A nanobody against a DUF3221 domain

The surface covered by this nanobody, on a DUF3221 domain-containing protein from Longimicrobium sp., was a set of largely polar strands flanked by loops bearing hydrophobic side chains. All structures and effects described here came from a prediction model, not from measurement, and may not reflect real binding.

The target sequence: MNRMWILLAAALAAGCGMPSAATLPDEAPSIEGTIQQSSAILAGRRILVEATTPVAGREPAAYITVLPGADVLAGSGETVVRASADELVAGARVRVWFTGPVAESLPVQATAGPVLILR

The starting nanobody: QVQLVESGGGLVQAGGSLRLSCAASGLISRIIIEGWFRQAPGKEREFVAAISRNGVTSYADSVKGRFTISRDNSKNTQYLQMNSLKPEDTAVYYCAADLLLSGSTTDPRKYWGQGTQVTVSS

Modelled complex:
């Protein structure tokens, strides 16, 4: 075995290919499900997401405001790219992390932090 | 069904500050998002700042760190604090709101104020 290749691999990993700006939180999403309704609002979009698998203690559905500048990403979880909020349409599968306070209603009303569109 | 009245515009030197106000009346309980847009001569209206019903804020990149949107729910008034003003901030500033009208859950109706002029001189 040639120990020189181990050192070269380490050096390359340290200096090049800085990660893109597209990252997701480490914690579990606040809701994962399918967009049932979506419309453009004054600034951003409003979506209704219904959870794919309701779990006790988690929200079964949410009305979510997606403001301009929210991180809208797309991918399969490991590899993500930036996407347009225009892709947040009925039928899309999404993971949403809420930010700020959540209004207690049925469904709850929340504001999106990052949004991942599952492709 | 909602009236929006802007105030606080005017002439200010570069580096100065202004605070815009937008007072809302009417069906204010139906408002889901409020914000500010601006339009410079010869340009399209552009997003400046927004605040959701839940108090989460968003800003255009060109104003981040200089502008702050806030709301006083007791007065039904939102504010845009504009600091470190630049000549390129010169525009008519419009406050705006989206309301969910009866029978709609996701199709909001947009309401606009009449606009207030902000002029930043060098």
């Amino acid at each position: 075995m040639n120990r020189m290749w181990i050192l070269l691999a380490a050096a390359l990993a340290a200096g090049c290919g800085m990660p893109s700006a597209a990252t997701l939180p480490d914690e579990a999403p606040s809701i994962e499900g399918t967009i049932q309704q979506s419309s453009a609002i004054l600034a951003g979009r409003r979506i209704l997401v219904e959870a794919t698998t309701p779990v006790a203690g988690r929200e079964p559905a949410a009305y979510i405001t997606v403001l301009p500048g929210a991180d809208v990403l797309a991918g399969s979880g490991e590899t993500v790219v930036r996407a347009s909020a225009d892709e947040l349409v009925a039928g899309a599968r999404v993971r949403v992390w809420f930010t700020g306070p959540v209004a207690e209603s049925l469904p709850v009303q929340a504001t999106a932090g990052p949004v991942l569109i599952l492709r | 069904q909602v009236q929006l009245v802007e105030s606080g515009g005017g002439l200010v030197q570069a580096g100065g500050s202004l605070r815009l106000s937008c007072a809302a009346s009417g069906l204010i309980s139906r408002i889901i998002i409020e914000g500010w847009f601006r339009q410079a001569p010869g340009k399209e209206r552009e997003f400046v700042a927004a605040i959701s019903r839940n108090g989460v804020t968003s800003y255009a990149d060109s104003v981040k760190g200089r502008f702050t949107i806030s709301r006083d729910n007791s007065k039904n008034t939102q504010y845009l604090q504009m600091n470190s003003l630049k000549p390129e901030d010169t525009a008519v500033y419009y406050c705006a709101a989206d309301l969910l009208l009866s029978g709609s859950t996701t199709d909001p109706r947009k309401y606009w104020g009449q606009g207030t002029q902000v002029t930043v001189s060098s």

Numbering runs sequentially along each chain and follows no antibody scheme. Each variant was made from, and compared with, the best design up to that point, called the working design.

The first substitution was p.Ile33Tyr in CDR1, where isoleucine lay against target Ile41, Leu42 and Leu67. Predicted binding went down. The variant could not be placed reliably on the target, but a large ring with a polar tip may have fitted poorly among these aliphatic side chains.

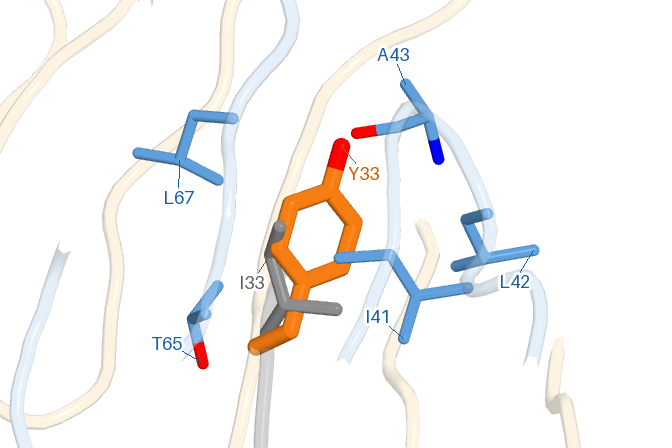
Binder p.Ile33Tyr near target Ile41, Leu42 and Leu67, with the old side chain gray, the new one orange and target residues blue. Each close-up shows one of several predicted models, with close polar atoms joined by dashes; the text follows the consensus of the predictions, so the two can differ.

Next, p.Asn54Gly in CDR2 was paired with p.Leu100Phe in CDR3. The asparagine had grazed target Pro101 and Gln109 to Thr111, while the leucine rested on target Arg46. The pair destabilized the modelled complex. No dependable arrangement emerged, and the two effects could not be separated.

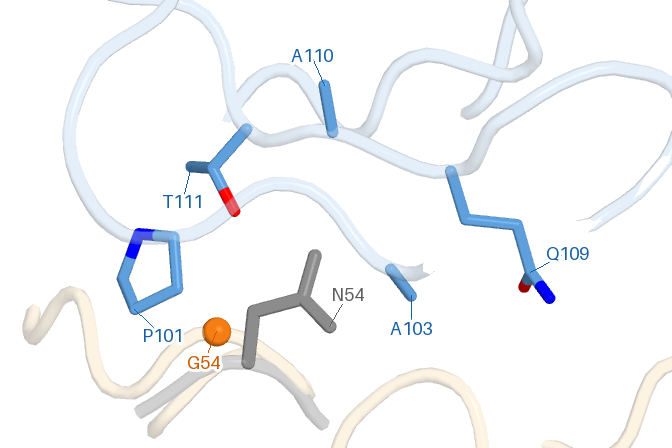
Binder p.Asn54Gly near target Pro101, Gln109 and Thr111.

In CDR3, p.Thr105Val replaced a residue that hydrogen bonded to target Gln37 and, through its backbone, to target Arg46, while touching target Tyr63. It was predicted to impair binding, and the binder's position became uncertain. Valine has nearly the shape of threonine, so the missing hydroxyl was the likely cause.

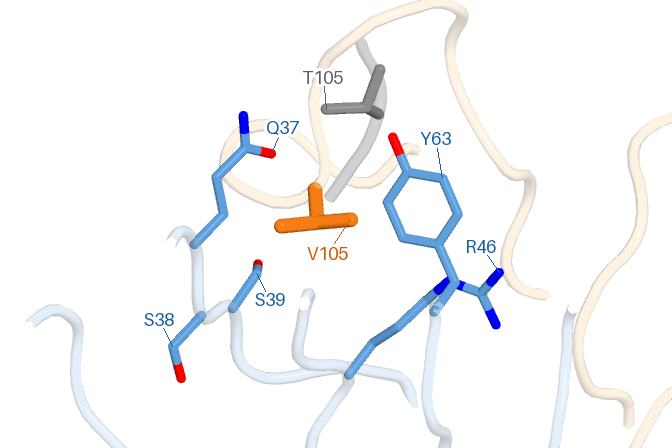
Binder p.Thr105Val near target Gln37, Arg46 and Tyr63.

The CDR2 substitution p.Ser52Thr altered a serine hydrogen bonded to target Thr111. When introduced, it improved predicted binding and was kept. The threonine leaned on target Leu67 and no longer made that bond. Burying an extra methyl against leucine was apparently worth more than the polar contact.

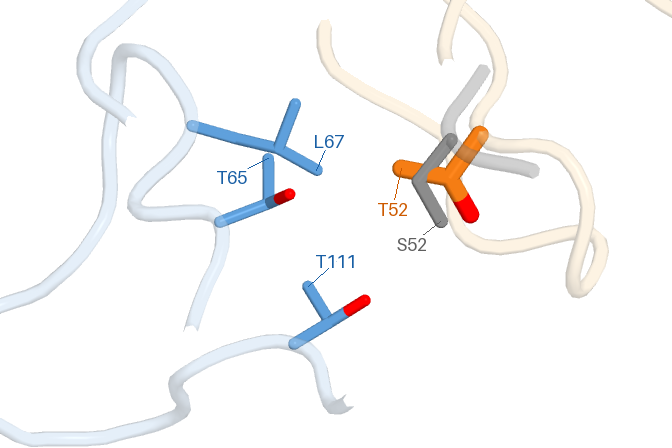
Binder p.Ser52Thr near target Leu67 and Thr111.

With p.Asp98Thr, CDR3 exchanged an aspartate that touched target Ile41 and Leu42 and hydrogen bonded to the backbone of the latter. Expected affinity fell far below that of the working design, and no convincing complex was found. A short, branched threonine probably could not reproduce the carboxylate's hold on the target main chain.

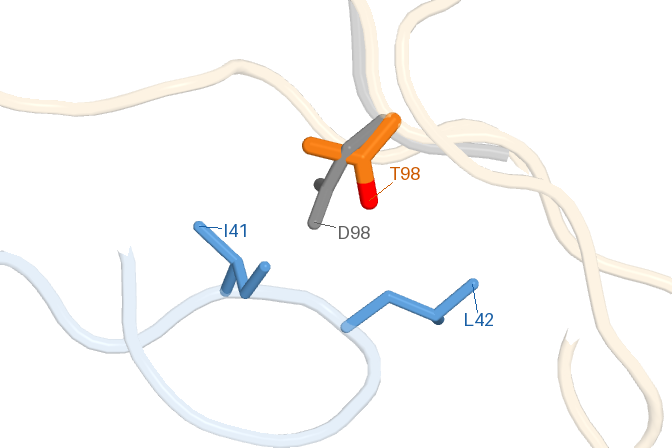
Binder p.Asp98Thr, overlaid on the earlier design's pose, near target Ile41 and Leu42.

Variant p.Gly35Arg changed a CDR1 glycine that only just reached target Leu42. It showed a large loss in computed affinity and no settled binding position. The glycine presumably left room for the target leucine, which a long, charged side chain would have taken away.

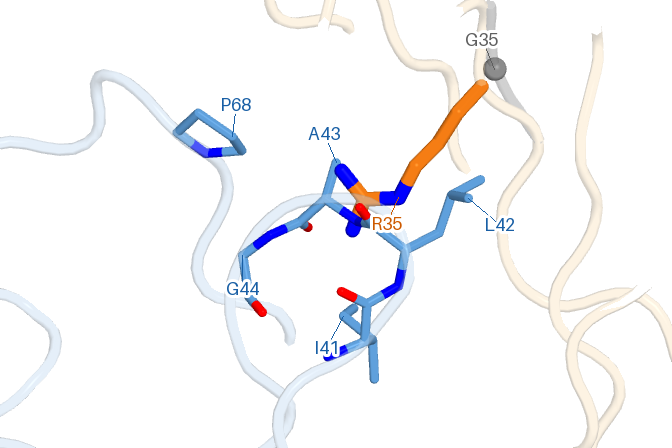
Binder p.Gly35Arg, overlaid on the earlier design's pose, near target Ile41, Leu42 and Ala43.

Binder Ile33, now against target Ile41 and Leu42, was revisited with p.Ile33Trp. Predicted binding decreased. The indole met target Leu42 and Ala43 but not Ile41. Binder Thr106 and Lys110 picked up contacts, while binder Val56 left target Leu67 and binder Ala96 left target Leu42. As with tyrosine, the ring seemed a poor fit, here rearranging contacts well beyond its own.

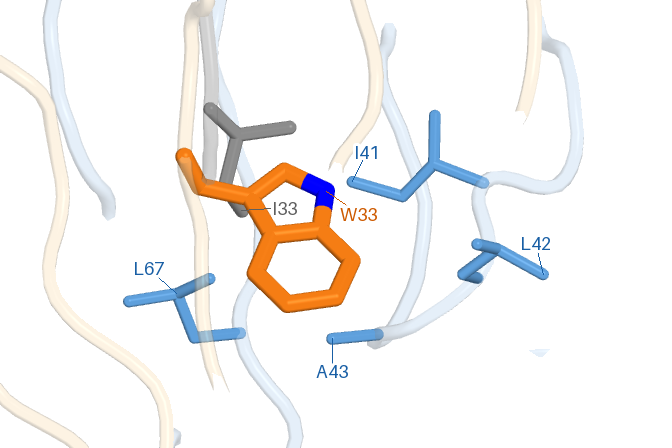
Binder p.Ile33Trp near target Ile41, Leu42 and Ala43.

In p.Thr106Val, the original CDR3 residue lay on target Gln37 and made a backbone hydrogen bond to target Ser39. The substitution stabilized the modelled complex and joined the working design. Valine nestled among target Gln37, Ser38, Ser39, Arg46 and Tyr63. Binder Leu100 and the backbone of binder Thr105 regained target Arg46, although binder Ala96 lost target Leu42. Unlike its neighbour at 105, this threonine had shown no side-chain hydrogen bond in the working design, and a methyl probably suited the aromatic ring and aliphatic stems around it better.

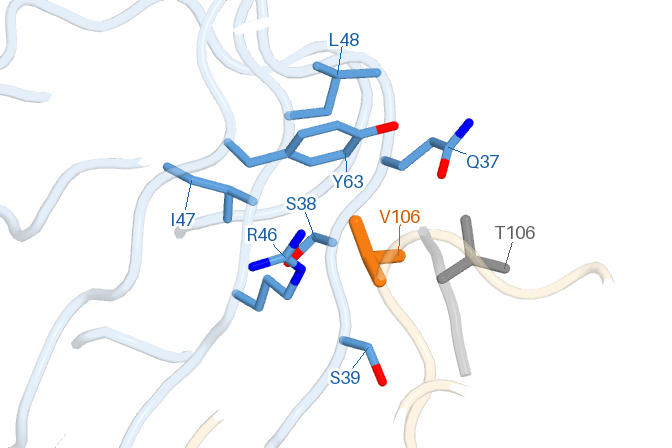
Binder p.Thr106Val near target Gln37, Ser39, Arg46 and Tyr63.

Then p.Asn54Leu came with p.Leu100Pro. The CDR2 asparagine was by then hydrogen bonded to the backbone of target Pro101, and the CDR3 leucine lay along target Arg46. Together they were predicted to impair binding severely. Binder Leu54 touched target Pro101 without the bond, and binder Pro100 made no lasting contact. Binder Ile32 moved onto target Arg46, and binder Thr105 switched its bond from target Gln37 to Tyr63. Proline may have distorted CDR3, but neither substitution was tested alone.

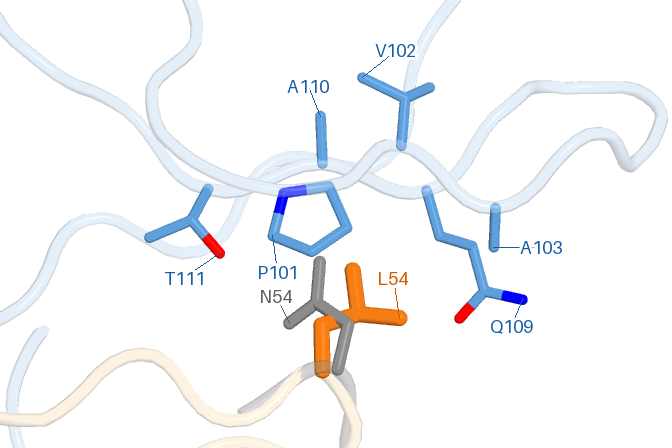
Binder p.Asn54Leu near target Pro101, Gln109 and Thr111.

The substitution p.Gly103Lys fell at a CDR3 position with no consistent target contact. It had essentially no effect on predicted binding and was not kept. The lysine found no partner either, probably remaining in solvent. Binder Thr105 lost its bond to target Gln37, so that bond alone did not seem decisive.

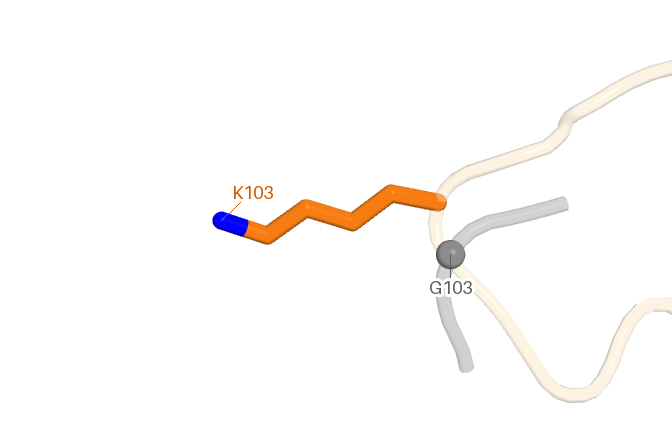
Binder p.Gly103Lys, with no target residue close enough to be drawn.

In CDR2, p.Val56Asp replaced a valine lying against target Leu67 and Thr111. Expected affinity rose, and this variant became the working design. The aspartate stayed against target Thr111 and hydrogen bonded to both it and target Thr99. A carboxylate plausibly suited these two hydroxyl-bearing residues well enough to offset the loss of target Leu67, along with the contacts of binder Phe47 with target Pro68 and binder Lys110 with target Leu42.

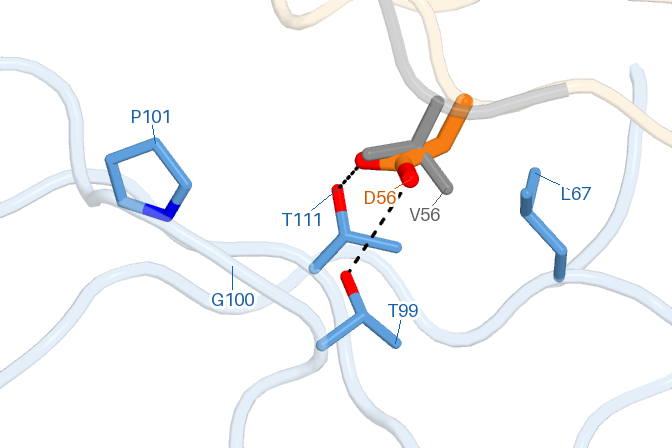
Binder p.Val56Asp near target Leu67, Thr99 and Thr111.

Another variant combined p.Ser58Thr in CDR2 with p.Asp107Glu in CDR3. The serine had touched target Leu67, and the aspartate had hydrogen bonded to target Ser39. The result was a gain in computed affinity, and both were carried forward. Binder Thr58 sat against target Pro68, while binder Glu107 merely brushed target Ser39. A methyl against the proline ring could have helped, though the credit could not be divided.

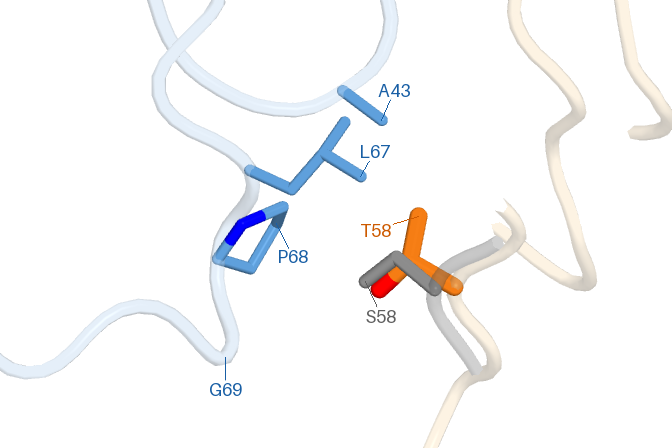
Binder p.Ser58Thr near target Leu67 and Pro68.

At the base of CDR3, p.Ala97Thr enlarged a residue in marginal contact with target Leu42. Predicted binding went down. The threonine was just as peripheral, but binder Asp98 gained target Ile41, while binder Leu100 lost target Arg46 and binder Val106 lost target Ser38. The branched side chain may have nudged the loop out of position.

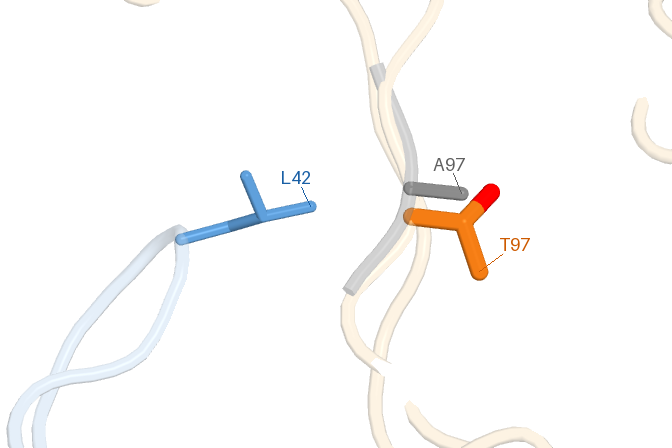
Binder p.Ala97Thr near target Leu42.

In p.Ala50Tyr, the original CDR2 alanine lightly touched target Leu42 and Ala43. The modelled complex was strongly destabilized, with no trustworthy placement of the binder. What looked like a gap beside the target loop was probably too small for an aromatic ring.

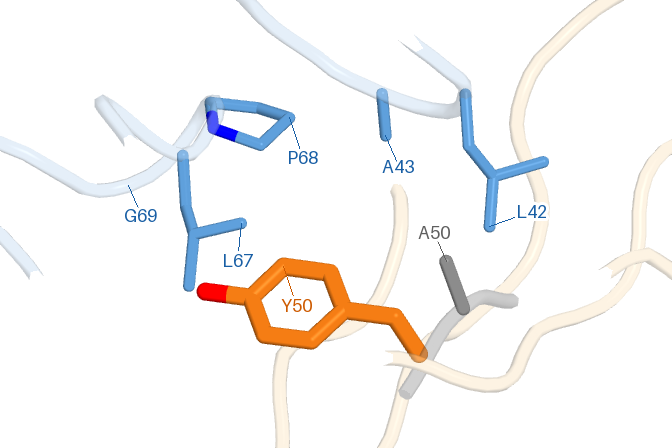
Binder p.Ala50Tyr near target Leu42, Ala43 and Pro68.

The pair p.Ile32Val and p.Pro108Gln changed a CDR1 isoleucine that skimmed target Ile41 and Arg46, and a CDR3 proline seated on target Ile41. It was predicted to impair binding greatly. Binder Val32 reached target Arg46, binder Gln108 hydrogen bonded to target Ser39, and binder Asp56, Ala96 and Asp98 added contacts. However, binder Thr105 let go of target Gln37, Arg46 and Tyr63. Removing the proline may have loosened CDR3, although the valine could also have contributed.

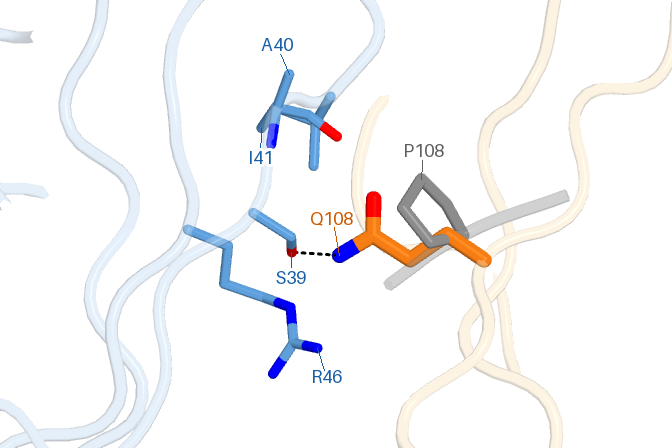
Binder p.Pro108Gln near target Ser39, Ile41 and Arg46.

With p.Ala96Tyr, a ring replaced a CDR3 alanine at the fringe of target Leu42. Once introduced, it sharply weakened predicted binding and left the docking unresolved. The tyrosine most likely occupied space that the target leucine needed.

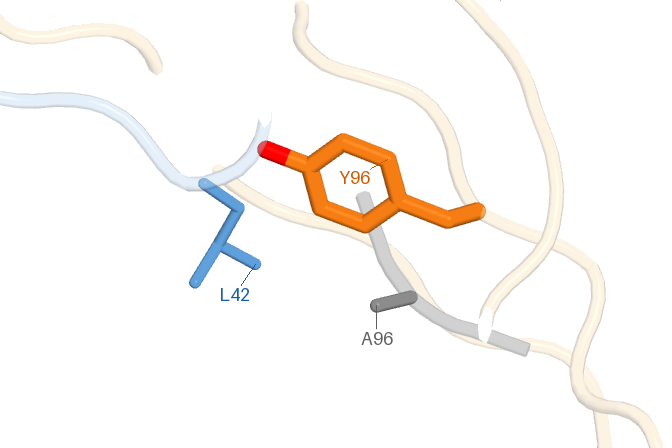
Binder p.Ala96Tyr near target Leu42.

In CDR1, p.Glu34Asp shortened a glutamate that made only glancing contact with target Leu42. Expected affinity declined steeply, and no reliable complex was obtained. The interface contacts did not explain this; the glutamate may have supported the binder's own loops.

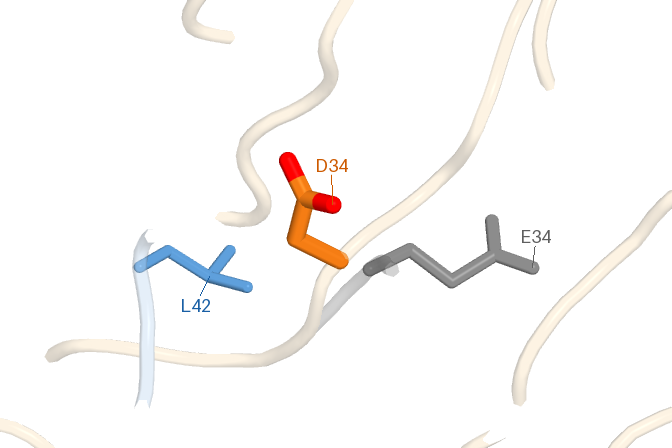
Binder p.Glu34Asp, overlaid on the earlier design's pose, near target Leu42.

Variant p.Ile33Val trimmed one carbon from the CDR1 isoleucine spanning target Ile41 and Leu42. It suffered a large loss in computed affinity. Valine kept target Leu42 but no longer reached target Ile41. Since tyrosine and tryptophan had also fared worse, the site appeared to need the particular length and shape of isoleucine.

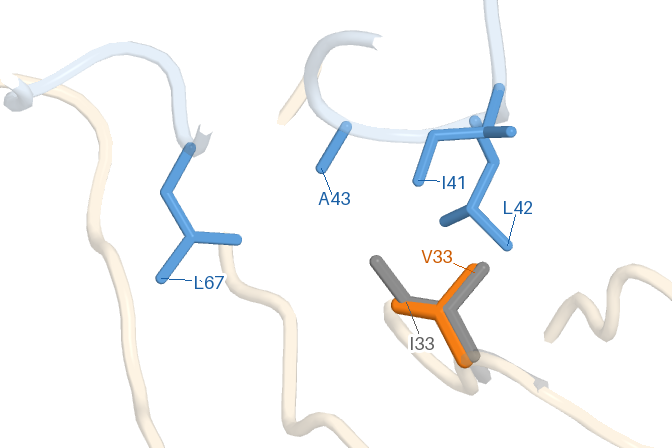
Binder p.Ile33Val near target Ile41 and Leu42.

The best design overall carried p.Ser52Thr, p.Val56Asp, p.Ser58Thr, p.Thr106Val and p.Asp107Glu. It was predicted to bind far better than the starting nanobody, and its interface was modelled with confidence.

Its sequence: QVQLVESGGGLVQAGGSLRLSCAASGLISRIIIEGWFRQAPGKEREFVAAITRNGDTTYADSVKGRFTISRDNSKNTQYLQMNSLKPEDTAVYYCAADLLLSGSTVEPRKYWGQGTQVTVSS

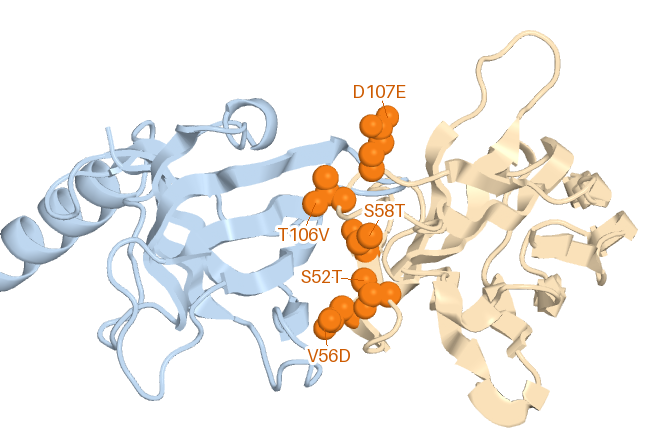
The whole final complex, with the target pale blue, the binder pale orange and side chains that differ from the start as orange spheres.

The predictions favored, above all, a close-fitting cradle for the target loop of Ile41, Leu42 and Ala43. Binder Ile33, Pro108 and the framework residues Phe37 and Phe47 supplied its hydrophobic walls, and binder Asp98 bonded to the backbone of target Leu42. Binder positions 35, 50, 96 and 97 did best left small.

On the target strands around Gln37, Arg46 and Tyr63, the preference was for a hydroxyl at binder position 105 beside a compact hydrophobic residue at 106, with binder Leu100 along the arginine. In CDR2, the models favored threonine at 52 against target Leu67 and aspartate at 56 bonded to target Thr111. Threonine at 58 against target Pro68 was supported only together with glutamate at 107.

The predictions argued against bulky side chains around target Leu42, against shortening binder Ile33 or Glu34, and against changes that pull CDR3 off the target strands. They rewarded modest substitutions that matched an already placed side chain to the chemistry around it.